Scientist: The target is the XisI protein from Leptolyngbya: MDATCQPNATLDLSPKKNDYRAIVIDVLNQFLHASKDEIETVPVFDTVHDRYQLLDLGWRGEDERVFLPIVHLDLINGKVWIQENRTDVDIARSLMQAGVERQDIVLGLHPPSFRQMGDYAIE

The starting design is this minibinder: SRVSEEELRRRLEGVSREELLEIIEEFIKEIERKLRRVGKSNAIKTAIELAQMLLENARAGKVDPEEMVGLLLDVLRYVRDEELYDFVVRAVDN

Here is the predicted structure of the unmutated complex.
């Protein structure tokens, strides 16, 4: 059953990018069954522009509106940008465990000046 | 109304590397105290991480005083907290 994952020798159009898109979607889908009672976690996946977001959406009680991006990942130039993570999960580690290389992860939520001092890609 | 970021930069650029290290160390302690009182704040938790990265690289000699000032101001911009900003103003004025 595993032969479907092997790249074709004659036509190999961005296999790394296609793998990362699938990984990003799979990692984000893991959060969907953790929805809160009143607050729904909804996916907003744009596979055309490679923007992948989870939103908490709803009302807390009678008067508190919740409309909050809790995770946002972009796939830009073959790299996964972590733009927002309000969860307790280390998403960079989740991505690496799923097959994204460390040099292909950018901590976009950190100021650019600090990325130079970190262990992930600068851009 | 408050000390402008431009003026704070000038004051921070006017102190020694040793004083900058002391300011950054005390800033980290102040952020940690704030996190303990506030509890859940991703911005404050991240500010601690950024300030610790700054301190480690500064102690290792990997960033010069001008870079230290810029990076400290970047942490203040990131966290957007008036009390922490005022803390740094007071620290440089001592």
């Amino acid at each position: 059953m595993d032969a479907t994952c092997q790249p074709n020798a004659t036509l190999d159009l961005s296999p790394k990018k296609n793998d990362y898109r699938a990984i990003v979607i799979d990692v984000l889908n893991q959060f969907l069954h953790a929805s809160k009672d009143e607050i729904e976690t909804v996916p907003v996946f744009d596979t055309v522009h490679d923007r992948y977001q989870l939103l908490d959406l709803g009302w807390r009680g009678e008067d508190e509106r919740v409309f909050l991006p809790i995770v946002h990942l972009d796939l830009i130039n073959g790299k996964v940008w972590i733009q927002e993570n309000r969860t307790d999960v280390d998403i960079a580690r989740s991505l690496m465990q799923a097959g994204v290389e460390r040099q292909d992860i950018v901590l976009g939520l950190h100021p650019p000046s600090f990325r130079q001092m970190g262990d992930y890609a600068i851009e | 109304s408050r000390v402008s970021e431009e003026e704070l930069r000038r004051r921070l650029e006017g102190v020694s590397r040793e004083e900058l290290l002391e300011i950054i160390e005390e800033f980290i302690k102040e952020i940690e105290r704030k996190l303990r009182r506030v509890g859940k704040s991703n911005a404050i938790k991240t500010a601690i991480e950024l300030a610790q990265m700054l301190l480690e690289n500064a102690r290792a000699g990997k960033v010069d005083p001008e870079e230290m000032v810029g990076l400290l101001l970047d942490v203040l911009r990131y966290v957007r907290d008036e009390e922490l900003y005022d803390f740094v103003v007071r620290a440089v004025d001592n």

Colleague: All the structures and effects here come from computation, not from experiment.

Scientist: What does D74Y do, in the binder's fourth helix?

Colleague: That mutant is expected to be a much stronger binder, and becomes the incumbent. The aspartate hydrogen-bonds to target S113. Tyrosine instead hydrogen-bonds to the target's H110 and L109 backbone, while resting against H110, P111 and F114. The pose shifts too: binder N42, L54 and E67 pick up target D88, F114 and S113 respectively, while binder L50 leaves target P111 and L71 leaves target M117.

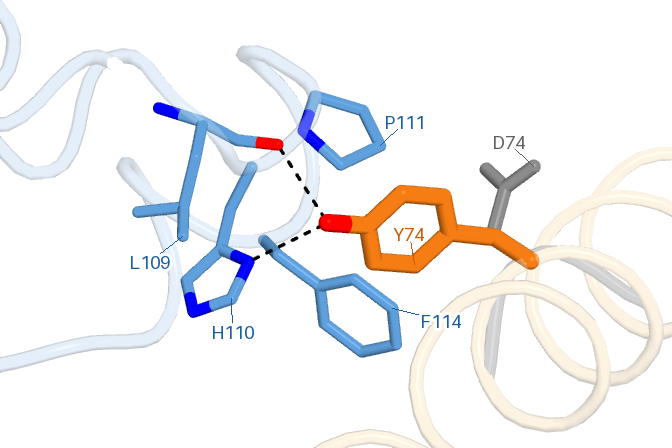
D74Y beside target L109, H110, P111 and F114, with the old binder overlaid on the new pose, the old side chain gray, the new one orange and target residues blue. These views use one predicted model apiece and draw its polar contacts as dashes; the text goes by what most predictions agree on, which may be fewer bonds.

Scientist: And G70R, in the same helix?

Colleague: Predicted binding is about the same, so the incumbent stays. Neither glycine nor arginine makes a lasting contact with the target.

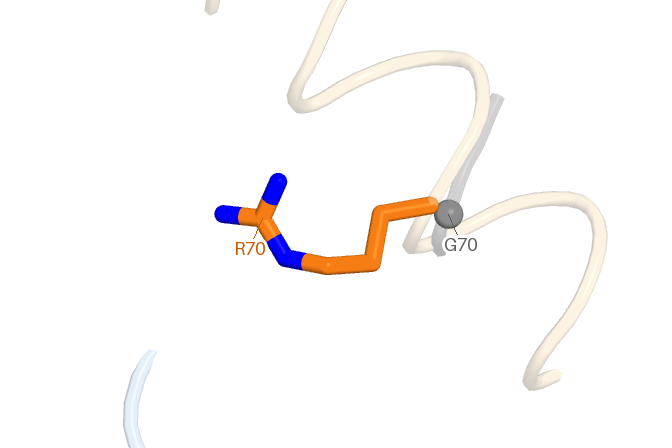
G70R, with no target residue near enough to draw.

Scientist: What about Y78R, farther along that helix?

Colleague: It is expected to be a weaker binder and is dropped. Arginine forms a salt bridge with target E84, hydrogen-bonds to the N85 backbone and touches L109, but gives up the tyrosine's packing against target H110. Those gains apparently don't repay the loss of the ring.

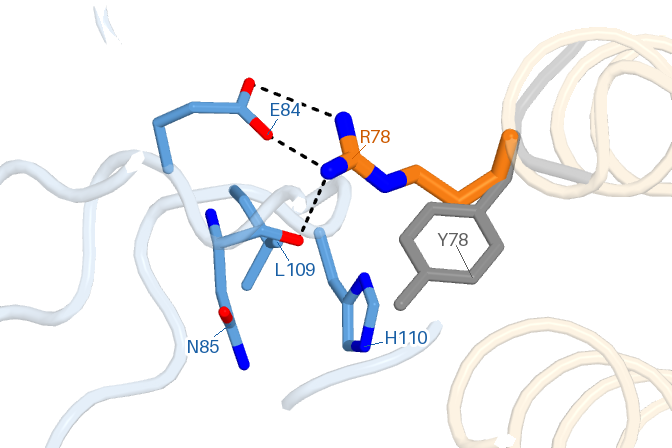
Y78R with target E84, N85, L109 and H110.

Scientist: How does T46E fare, in the binder's third helix?

Colleague: We expect a stronger binder, and it joins D74Y in the incumbent. Threonine only grazes target H110. The longer glutamate lies against that histidine and hydrogen-bonds to it, probably because its carboxylate can reach the ring and accept a bond.

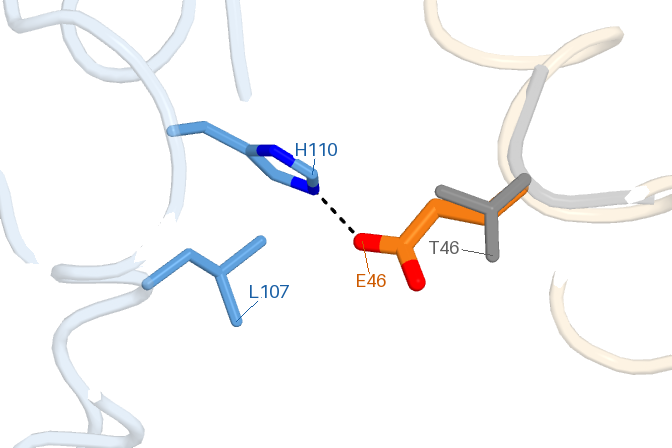
T46E with target L107 and H110.

Scientist: Suppose that position then changes again, with E46N?

Colleague: That is expected to be a far weaker binder, so glutamate stays. Asparagine has no stable hold on target H110, and binder N42 loses target V89. Being polar seems insufficient here: length, charge or both may matter.

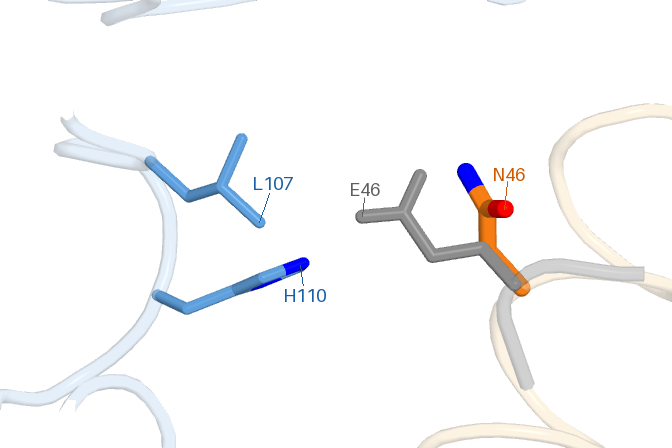
E46N with target L107 and H110.

Scientist: What happens with R80D, in a binder loop?

Colleague: The mutant is expected to bind about as well as the incumbent, and isn't kept. It removes a positive charge near target R86, but the aspartate finds no regular partner. That repulsion presumably costs little.

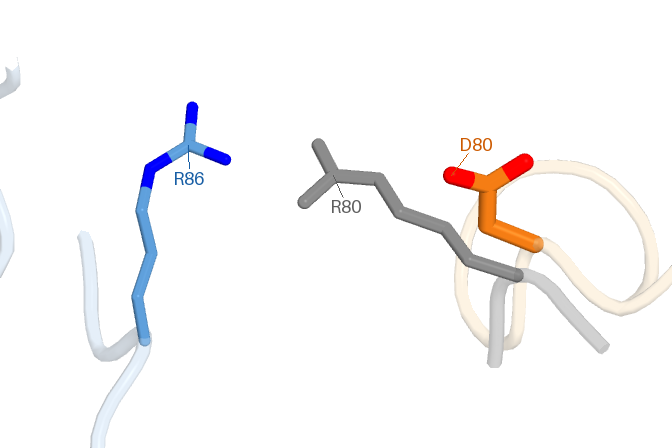
R80D with target R86.

Scientist: And L71G, back in the fourth helix?

Colleague: A much weaker binder is expected, and leucine is retained. It sits against target S113 and F114, whereas glycine hardly reaches F114. Binder L54 also loses F114, and binder E67 its hydrogen bond to S113. Removing the side chain probably leaves a hollow, and glycine may loosen the helix.

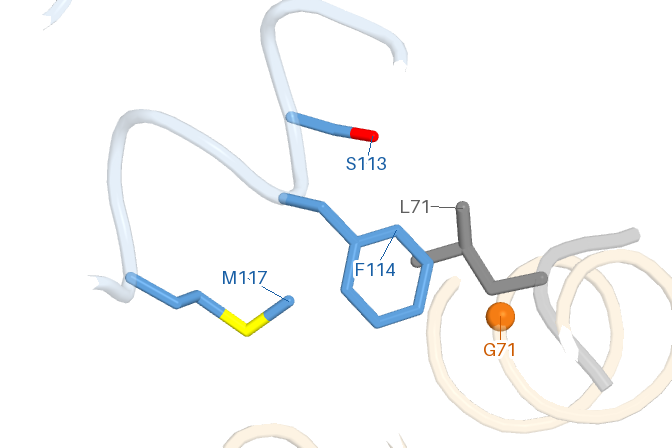
L71G with target S113, F114 and M117.

Scientist: What does L54A do, in the third helix?

Colleague: It too is expected to be a far weaker binder and is discarded. Alanine still touches target F114, as leucine does, but binder E67 and L71 both lose target S113. The leucine's bulk may help seat the neighbouring helix.

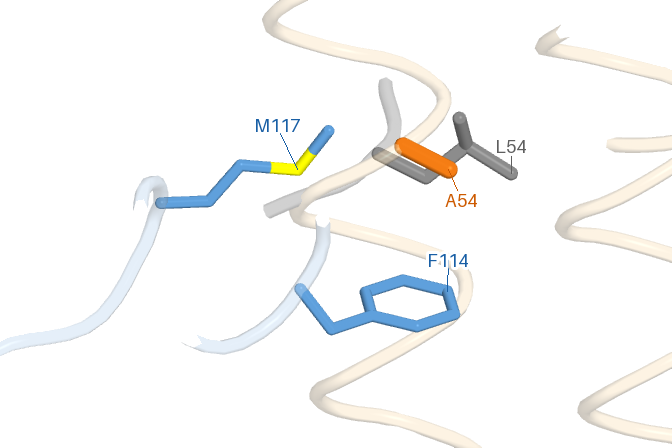
L54A with target F114 and M117.

Scientist: How about Y74F?

Colleague: The prediction is a much weaker binder, so tyrosine stays. Phenylalanine keeps the packing on target H110, P111 and F114, but lacks the hydrogen bonds to H110 and the L109 backbone. Binder Y78 gains target L109, while binder E46 stops packing against H110. Since the swap removes only a hydroxyl, that group looks central to the tyrosine's value.

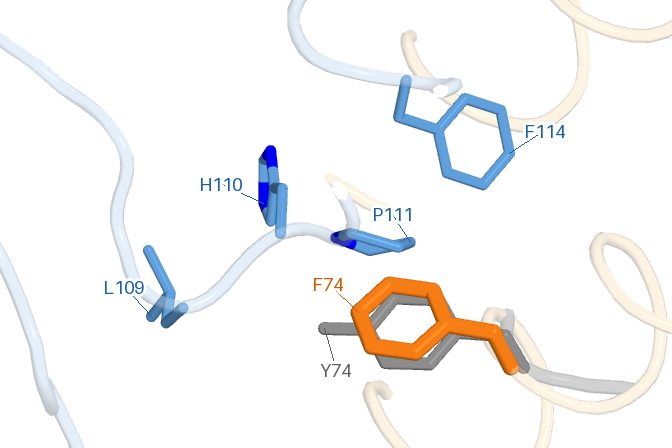
Y74F with target L109, H110, P111 and F114.

Scientist: And S41Y, in the loop before the binder's third helix?

Colleague: This mutant is expected to be a considerably weaker binder, and the incumbent stands. Both serine and tyrosine merely brush target D88, so the contacts don't explain the drop.

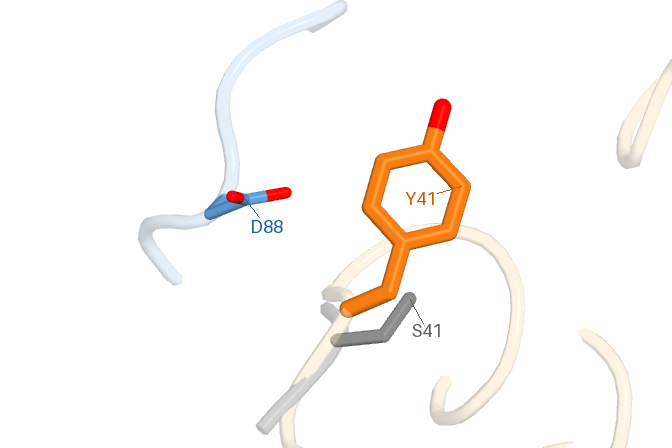
S41Y with target D88.

Scientist: What comes of N57R, in the third helix?

Colleague: We expect a much weaker binder, and asparagine remains. Either side chain lies against target M117, so again the contacts offer no clear reason. A long, charged residue may simply suit that methionine's surroundings poorly.

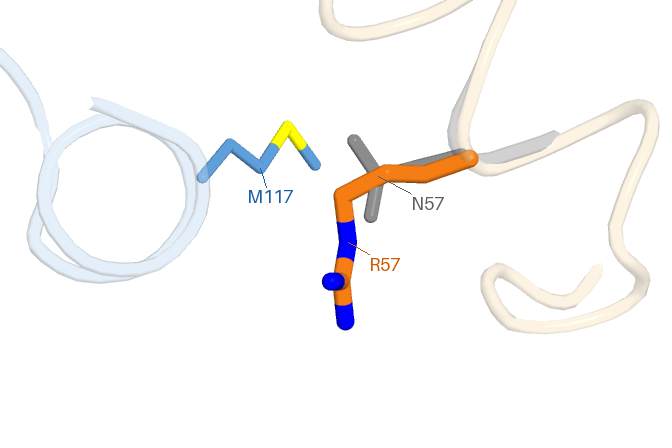
N57R with target M117.

Scientist: And its neighbour, with A58G?

Colleague: Expected binding is essentially unchanged, and the swap isn't carried forward. Neither residue engages the target consistently.

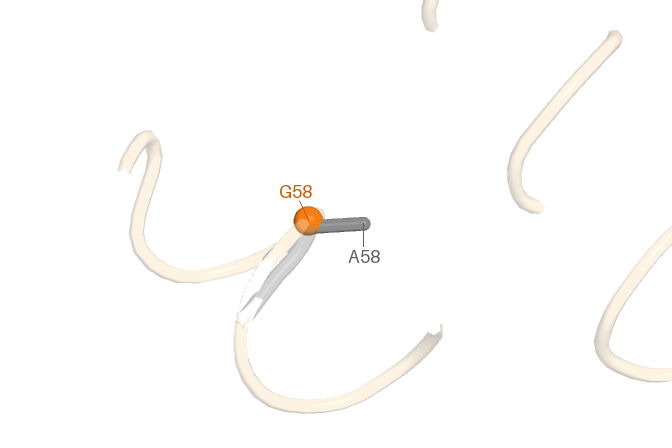
A58G, with no target residue close enough to show.

Scientist: What does Y74W give?

Colleague: It is expected to be a far weaker binder, leaving the incumbent in place. Tryptophan covers target H110, P111 and F114 but makes neither of the tyrosine's hydrogen bonds. Binder E46 and Y78 also lose hold of H110, perhaps crowded out by the larger ring.

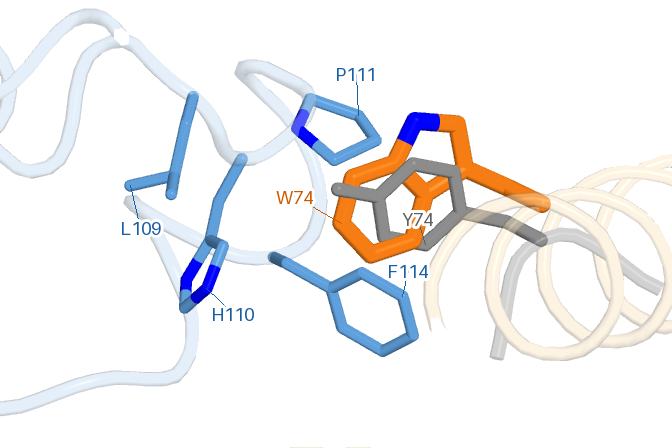
Y74W with target L109, H110, P111 and F114.

Scientist: And the same substitution a turn along, Y78W?

Colleague: A much weaker binder is expected here too, so Y78 stays. Tryptophan keeps the contact with target H110 and adds L109, while binder N42 loses target V89. The cause is unclear, but with arginine also faring worse, tyrosine's particular shape may matter. Reaching L109 helps neither replacement enough.

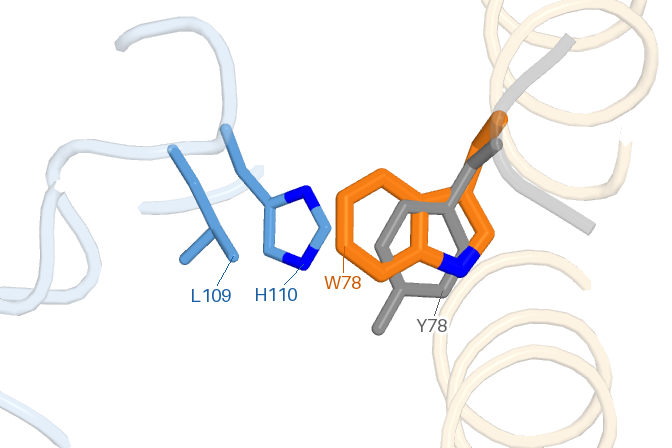
Y78W with target L109 and H110.

Scientist: How does Y74Q compare?

Colleague: That mutant is expected to be a far weaker binder and is set aside. Glutamine touches target P111 and F114 and hydrogen-bonds to S113, but abandons H110 and L109. The pose shifts: binder N42 trades target D88 and V89 for E84 and R86, binder K45 bonds to the target's T87 backbone, and binder E46 no longer packs against H110. Of the residues tried at 74, only tyrosine both packs and bonds to H110 and L109, which likely explains its advantage.

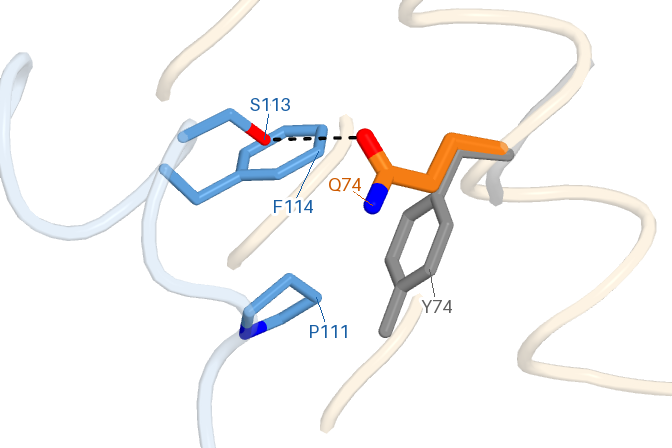
Y74Q with target P111, S113 and F114, the old binder overlaid on the new pose.

Scientist: What about N42F, early in the third helix?

Colleague: It is expected to be a stronger binder, and becomes the incumbent. Asparagine lies against target D88 and V89. Phenylalanine keeps both, reaches D90 and hydrogen-bonds to D88 through its own backbone. Binder L71 gains target P111, while binder E46 loses its packing on H110 but keeps the hydrogen bond. The broad ring probably covers this target loop better, despite the acidic residues there.

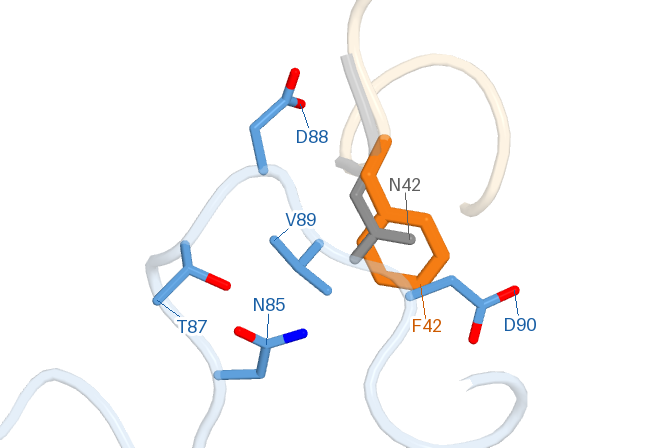
N42F with target N85, T87, D88, V89 and D90.

Scientist: Which design comes out best overall?

Colleague: The one carrying D74Y, T46E and N42F. It is expected to be a much stronger binder than the start, and its interface is predicted with confidence. Its sequence is: SRVSEEELRRRLEGVSREELLEIIEEFIKEIERKLRRVGKSFAIKEAIELAQMLLENARAGKVDPEEMVGLLLYVLRYVRDEELYDFVVRAVDN

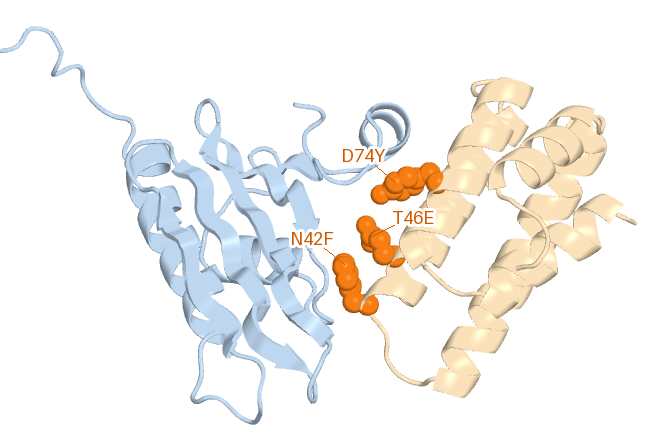
The whole final complex, with the target pale blue, the binder pale orange and side chains that differ from the start as orange spheres.

Scientist: So what does this target want from a binder?

Colleague: The predictions favor surrounding target H110 with three binder residues: tyrosine at 74, whose hydroxyl also reaches the L109 backbone, glutamate at 46 as a hydrogen-bond partner, and tyrosine at 78 for packing. Around target F114, they favor full-sized hydrophobic side chains at binder 54 and 71, where leucine serves. Binder L50 and V75 also meet F114, M53 meets target M117 and E67 bonds to target S113, though those four are untested by swaps. Phenylalanine at binder 42 is preferred over asparagine against the target's D88 to D90 loop.

They argue against losing the hydroxyl at binder 74, shortening 46, 54 or 71, tryptophan at 74 or 78, arginine at 57 or 78, and tyrosine at 41. The swaps at binder 58, 70 and 80, which have no firm grip on the target, make little predicted difference.